The target is a DUF7352 domain-containing protein from the Bacillus cereus group.

Target sequence: MYSVWKFVLESQETQMLEVPLGAEILSTETQGDDIVVYALVDTEQTEKEYKDVRVYGTGVPIPDVITEYNFLGTAKFYNGSMMFHVFYK

Starting minibinder sequence: SNRVRVRIKYSNGEEQVVLVDPKTGEVSADNLQDKKAIVDALNRVIEDGAPLPKPFTVEKRLIGLHVKAEYSLTRRGDEYVLVANPTYELLR

Modelled complex:
């Protein structure tokens, strides 16, 4: 049985997000002062895995290693005057 | 309904109109930053009868940035106007 779950990111550039094993990362958006990630999960899965998540504001220098990551989306803050770009692998 | 209309004008030229219940803190939009500070300012003016506040600032950390948002609140006809000037700098 599958479901879409919400995961709230920590307020930092680099983090490891714990998800059920085999979770498929779907999208990201802003909710208040949080950036959230939605993933399709198997609700019967009891094992976990980690997604390496990177978040950068527009214009912030990004390490070259980012070319190894998948782009997930952009979260808007302050009605678009401040934007954060979310990557994962 | 005690909800008031707030027009938020951002320094990038964007605007956002929200309905705020200053007593309960309920806001009509899911994507509003600094909600507590904004609601508290409105509550003082509307519920407590205080004068419009001096400009106020919210500081916080967001994703490796030090964010500083300055607000000024005025009244224009049947709505409040909130000018928002968010700025940021990289954390060292």
């Amino acid at each position: 049985m599958y479901s879409v779950w919400k995961f709230v990111l920590e307020s930092q550039e680099t983090q490891m997000l714990e998800v059920p094993l085999g979770a498929e990362i779907l999208s990201t958006e802003t909710q208040g002062d949080d950036i959230v990630v939605y993933a399709l999960v198997d609700t019967e899965q009891t094992e976990k895995e980690y997604k390496d998540v990177r978040v950068y504001g527009t214009g912030v220098p990004i390490p070259d290693v980012i070319t190894e990551y998948n782009f997930l989306g952009t979260a808007k803050f302050y009605n678009g005057s401040m934007m954060f770009h979310v990557f994962y692998k | 309904s005690n909800r008031v209309r707030v027009r938020i004008k951002y320094s990038n030229g964007e605007e956002q109109v929200v309905l705020v219940d200053p007593k309960t803190g309920e806001v009509s939009a899911d994507n509003l930053q600094d909600k507590k500070a904004i609601v508290d300012a409105l509550n003082r003016v509307i519920e407590d009868g205080a004068p419009l506040p001096k400009p106020f600032t919210v500081e916080k950390r967001l994703i490796g940035l030090h964010v500083k948002a300055e607000y000024s609140l005025t009244r224009r006809g049947d709505e409040y106007v909130l000018v928002a000037n968010p700025t940021y700098e990289l954390l060292r």

All structures and binding effects here are computed, not measured.

The first design carries Y10E, in strand 1 of the binder, where Tyr10 rests against the target's Tyr78 and Asn79. Compared with the starting sequence, the predicted outcome is a wash. Glu10 reaches the same residues, so an aromatic ring seems unnecessary here, although binder Glu15 loses its backbone hydrogen bond to target Asn79. The starting sequence remains the working design, which changes only when a variant improves on it.

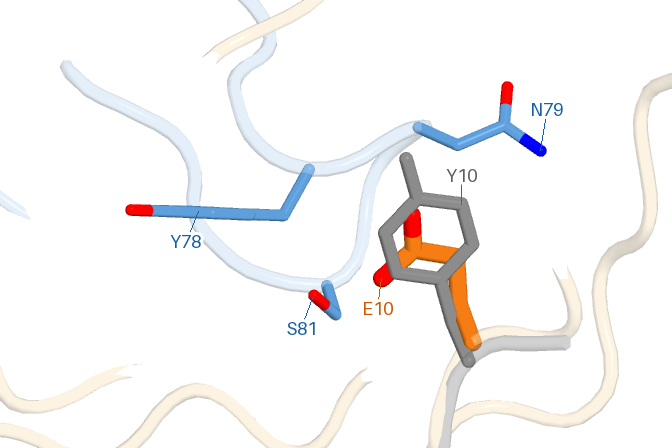
Y10E beside target Tyr78, Asn79 and Ser81, with the old side chain gray, the new one orange and target residues blue. Dashes in these pictures mark polar contacts in a single prediction; the discussion ignores those that don't recur across predictions.

The next design pairs N31D with L90P. The binder's loop residue Asn31 touches target Thr30, and Leu90 in strand 5 lies against target Val60. The pair is predicted to be neutral for binding. Asp31 only grazes target Thr30 and Gly32, and Pro90 has no lasting contact, suggesting that neither original contact matters much in this background.

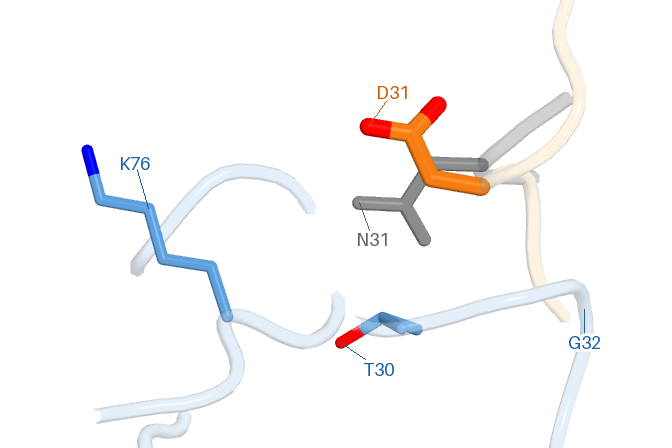
N31D with target Thr30, Gly32 and Lys76.

E15G and I63V come together. Binder Glu15, in strand 2, hydrogen-bonds through its backbone to target Asn79. Binder Ile63, in a loop, does the same with target Ser11 and nestles among that residue, Gln12, Glu13, Ile35, Val55 and Phe84. With both mutations, modelled affinity holds. The smaller valine gives up packing against target Ser11 and Ile35, but both backbone bonds survive, which may explain the tolerance.

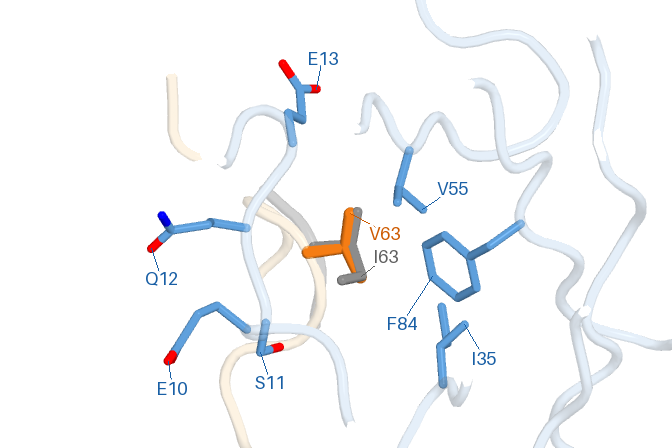
I63V among target Glu10, Ser11, Gln12, Glu13, Ile35, Val55 and Phe84.

Another design combines E14S in strand 2 with R61D in strand 3. Binder Glu14 only brushes target Asn79, and Arg61 is similarly marginal at target Ser11. Computed affinity increases relative to the working design. Ser14 hydrogen-bonds to both the backbone and the side chain of target Asn79, while Asp61 stays peripheral. A short hydroxyl side chain fitting this polar loop is a plausible cause, though neither mutation is tested alone. Both are carried forward.

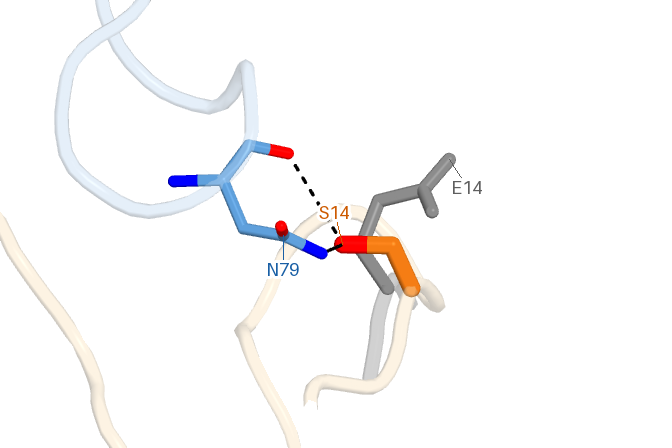
E14S beside target Asn79.

D61H replaces the binder's new aspartate, which scarcely reaches target Ser11. The predicted effect on binding is null. Histidine makes no more contact than aspartate did, so the position appears to offer a side chain little to do. The working design keeps Asp61.

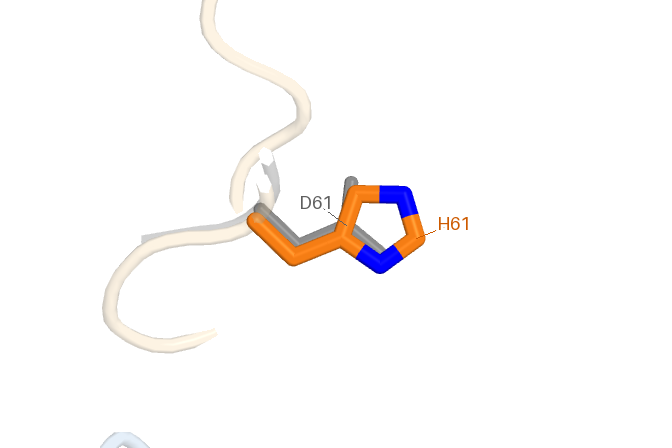
D61H, with no target residue near enough to be drawn.

V67D alters strand 4, where binder Val67 sits against target Tyr78 and Met82. Against the working design, the computed outcome is a large loss. No reliable bound arrangement emerges, so there are no new contacts to read. The likely problem is the cost of stripping water from a carboxylate and burying it against aromatic and methionine side chains. Val67 stays.

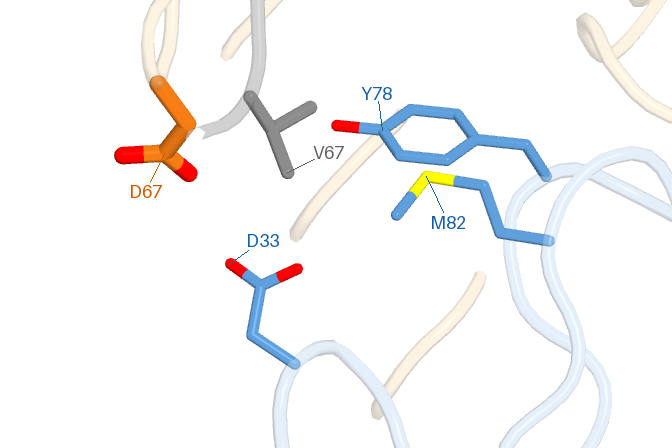
V67D laid onto the working design's pose, with target Asp33, Tyr78 and Met82.

Y10T is combined with G64M. Binder Tyr10 contacts target Tyr78 and Asn79, and the binder's loop residue Gly64 lightly touches target Glu13. The pair is expected to be severely detrimental to binding, and is dropped. The variant cannot be placed on the target with confidence. Methionine may crowd or distort a loop that relies on glycine's flexibility. Alternatively, threonine may be too short for contacts that both tyrosine and glutamate make, and this design cannot separate the two.

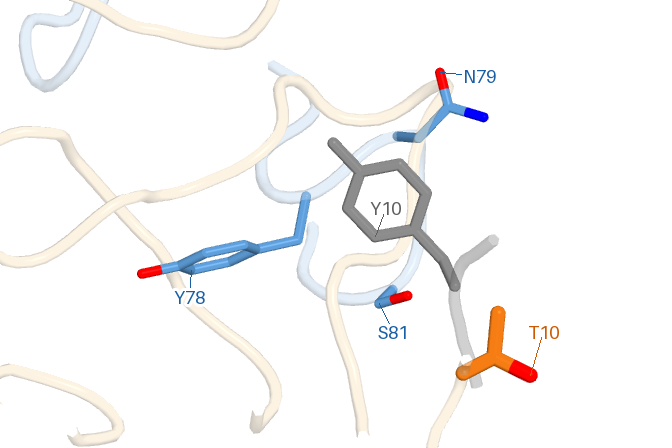
Y10T laid onto the working design's pose, with target Tyr78, Asn79 and Ser81.

D34K reverses a charge in a binder loop. Asp34 leans on and hydrogen-bonds to target Tyr78, while lying near the like charge of target Asp33. As a result of D34K, predicted affinity decreases. Lys34 forms a salt bridge and a backbone hydrogen bond with target Asp33 but leaves Tyr78, and binder Lys60 loses its own bonds to both. The new charge pair seems merely to replace an existing one, at the expense of the bonds to the tyrosine. Asp34 is retained.

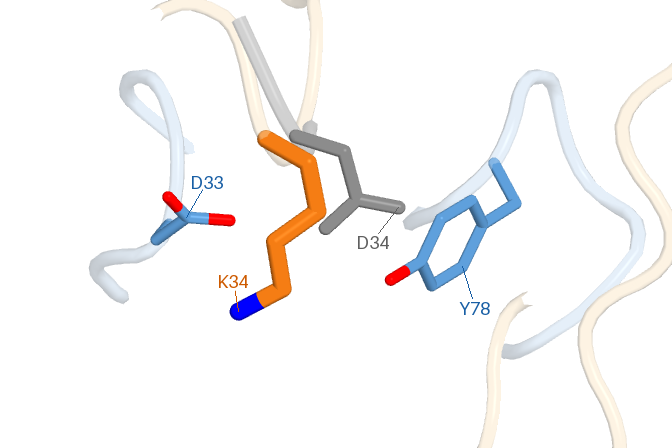
D34K with target Asp33 and Tyr78.

A69V enlarges a strand 4 residue whose methyl group touches target Tyr78. Modelled affinity is higher than that of the working design. Val69 still meets Tyr78, binder Val67 slips off that ring, and binder Arg92 gains contact with target Glu13. Valine suits a strand and offers more nonpolar surface, so it probably fills the space beside the tyrosine better. A69V joins the working design.

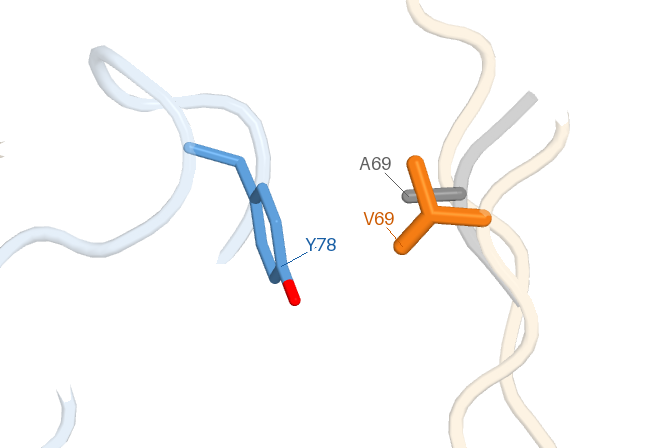
A69V beside target Tyr78.

I63F changes the binder loop residue that now lies among target Ser11, Glu13, Ile35, Val55 and Phe84. Its computed effect on binding is favorable. Phe63 trades target Glu13 for Gln12, keeps the others and makes a backbone-to-backbone hydrogen bond with Ser11. Binder Val67 returns to target Tyr78, while binder Lys60 loses its bond to that tyrosine and binder Leu62 leaves target Phe84. The ring probably fills this largely hydrophobic pocket more completely than isoleucine or valine. I63F is carried forward.

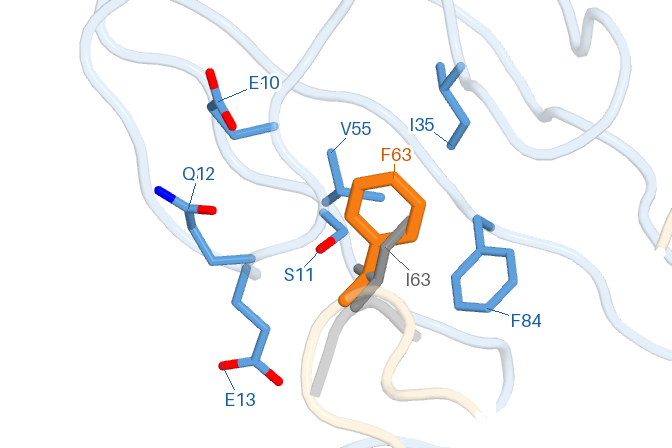
I63F among target Glu10, Ser11, Gln12, Glu13, Ile35, Val55 and Phe84.

E15P puts proline into strand 2, where the backbone of binder Glu15 bonds to target Asn79. The predicted outcome against the working design is a wash. Pro15 keeps that bond. Nearby, binder Asn12 loses its bond to Asn79, Ser14 switches to bonding through its own backbone, and binder Gly13 gains a backbone bond to target Ser81. As with glycine earlier, the main chain appears to be what counts. Glu15 stays.

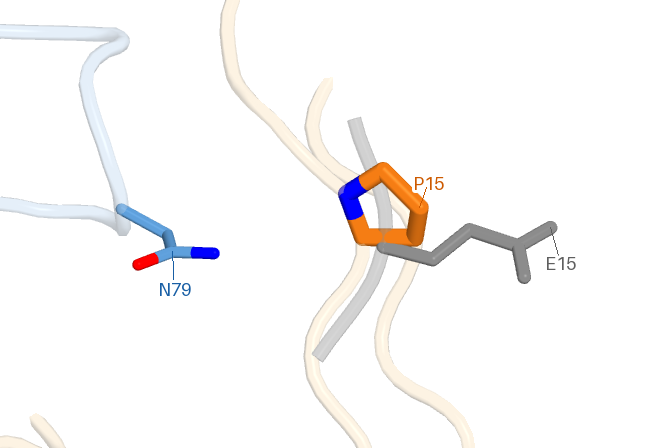
E15P beside target Asn79.

K60T shortens the strand 3 lysine that forms a salt bridge with target Asp33. The mutation is expected to be neutral for binding. Thr60 loses the bridge and only skims target Tyr78. The charge pair may be worth little, as is common where water competes for both partners. The working design is unchanged.

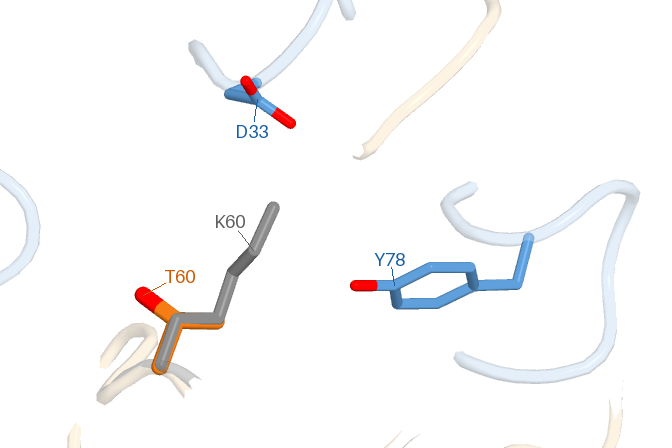
K60T with target Asp33 and Tyr78.

Q33I replaces the binder's loop residue Gln33, which hydrogen-bonds to the backbones of target Gly32 and Tyr78 and lies against Phe77 and Tyr78. With this mutation, computed affinity decreases. Ile33 keeps the aromatic contacts and touches target Asp33, and binder Asn31 picks up a bond to the Gly32 backbone. That apparently does not compensate for losing the glutamine amide, whose bonds a hydrocarbon cannot make. Gln33 is kept.

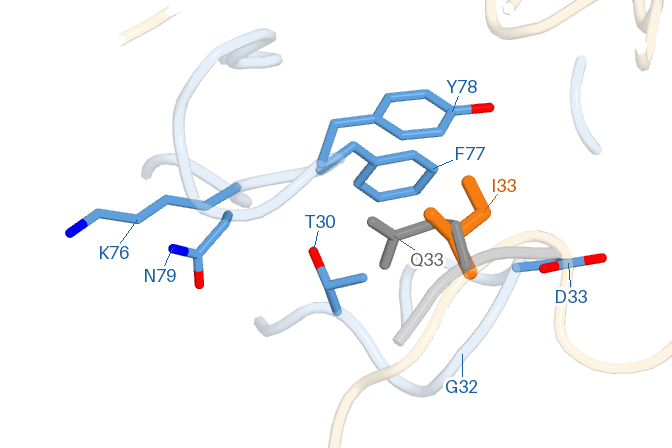
Q33I with target Thr30, Gly32, Asp33, Lys76, Phe77, Tyr78 and Asn79.

N31G removes the binder loop side chain that rests on target Thr30. Predicted affinity matches that of the working design. Gly31 has no persistent contact, and binder Val67 loses touch with target Tyr78. The Thr30 contact again looks dispensable, and the mutation is not adopted.

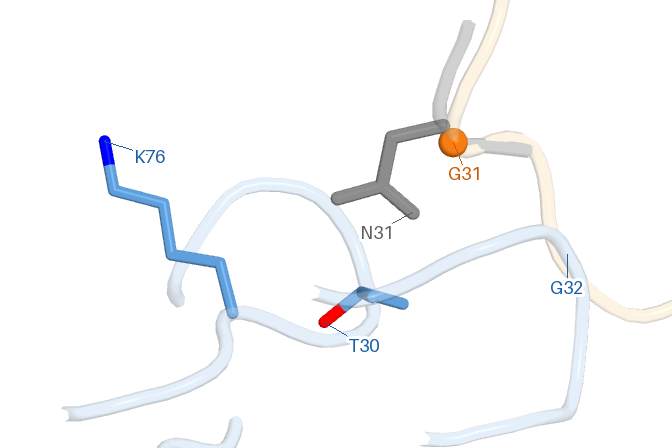
N31G with target Thr30, Gly32 and Lys76.

H66K is paired with L90P. Binder His66, in strand 4, has no regular partner on the target, while Leu90 meets target Val60. The modelled effect on binding is unfavorable. Neither new residue holds a contact. Binder Arg92 loses its packing and salt bridge with target Glu13, and binder Val67 leaves target Tyr78, although Lys60 regains its bond there. Proline may displace the binder's tail, which could have mattered less when L90P was tried before Arg92 was engaged. H66K could also be responsible, and neither mutation is kept.

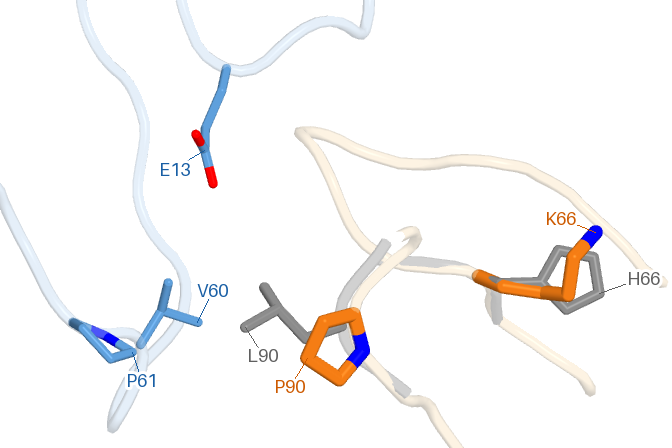
L90P and H66K with target Glu13, Val60 and Pro61.

N31D now appears alone, again replacing the binder asparagine that touches target Thr30. The computed outcome is a wash against the working design. Asp31 makes only glancing contact with target Thr30 and Gly32, consistent with a tolerant position at the rim of the interface. Asn31 stays.

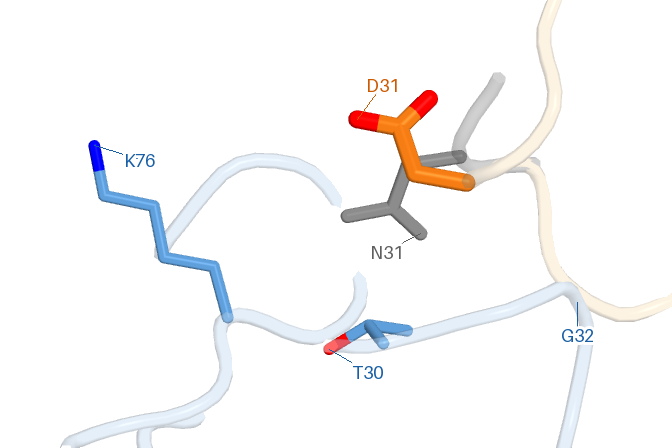
N31D beside target Thr30, Gly32 and Lys76.

E70D shortens a strand 4 glutamate that has no sustained contact with the target. It is predicted to be neutral for binding and is not adopted. Asp70 likewise stays clear of the target, which probably explains the result. Elsewhere, binder Lys60 gains a hydrogen bond to target Tyr78 and binder Asn12 loses contact with target Ser81.

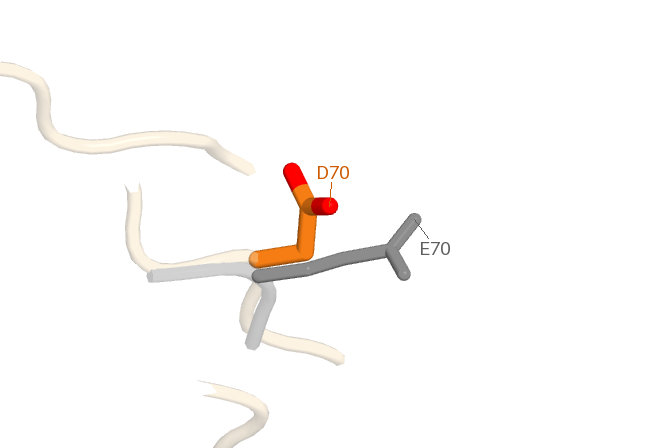
E70D, with no target residue near enough to be drawn.

The best design overall carries E14S, R61D, I63F and A69V. It is predicted to bind far better than the starting sequence, and its interface is modelled with confidence.

Final sequence: SNRVRVRIKYSNGSEQVVLVDPKTGEVSADNLQDKKAIVDALNRVIEDGAPLPKPFTVEKDLFGLHVKVEYSLTRRGDEYVLVANPTYELLR

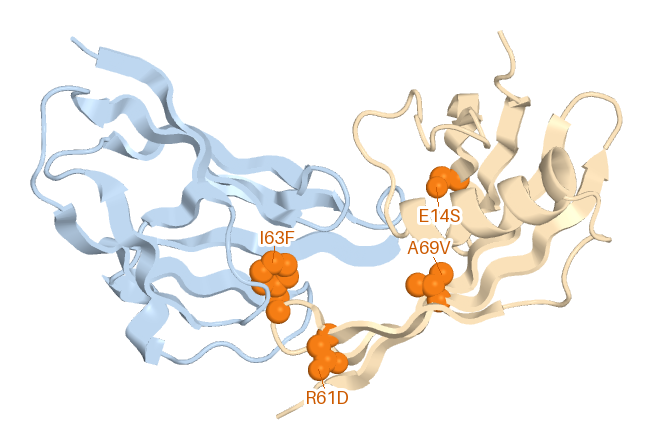
The final complex, with the target pale blue, the binder pale orange and side chains that differ from the start as orange spheres.

The predictions favor a binder that surrounds the target's Tyr78 and its nonpolar neighbors. Valines at binder positions 67 and 69 lie against that ring, accompanied by Tyr10 and Pro86, while binder Leu62, Leu65 and Tyr88 cover target Phe77, Phe84 and Met82, respectively. At binder position 63, phenylalanine is favored for the pocket lined by target Ile35, Val55 and Phe84.

The favored polar residues on the binder are Gln33, whose amide bonds to the target backbone, and Asp34, which bonds to target Tyr78 despite a nearby like charge. A small hydroxyl side chain at position 14 probably helps at target Asn79, though its predicted gain comes together with R61D. Binder positions 15, 31, 60, 61 and 70 tolerate the substitutions tried.

The predictions argue against an acidic residue at binder position 67, a hydrocarbon in place of the amide at 33, and lysine at 34. They also disfavor the pairs Y10T with G64M and H66K with L90P, without settling which member of either is responsible.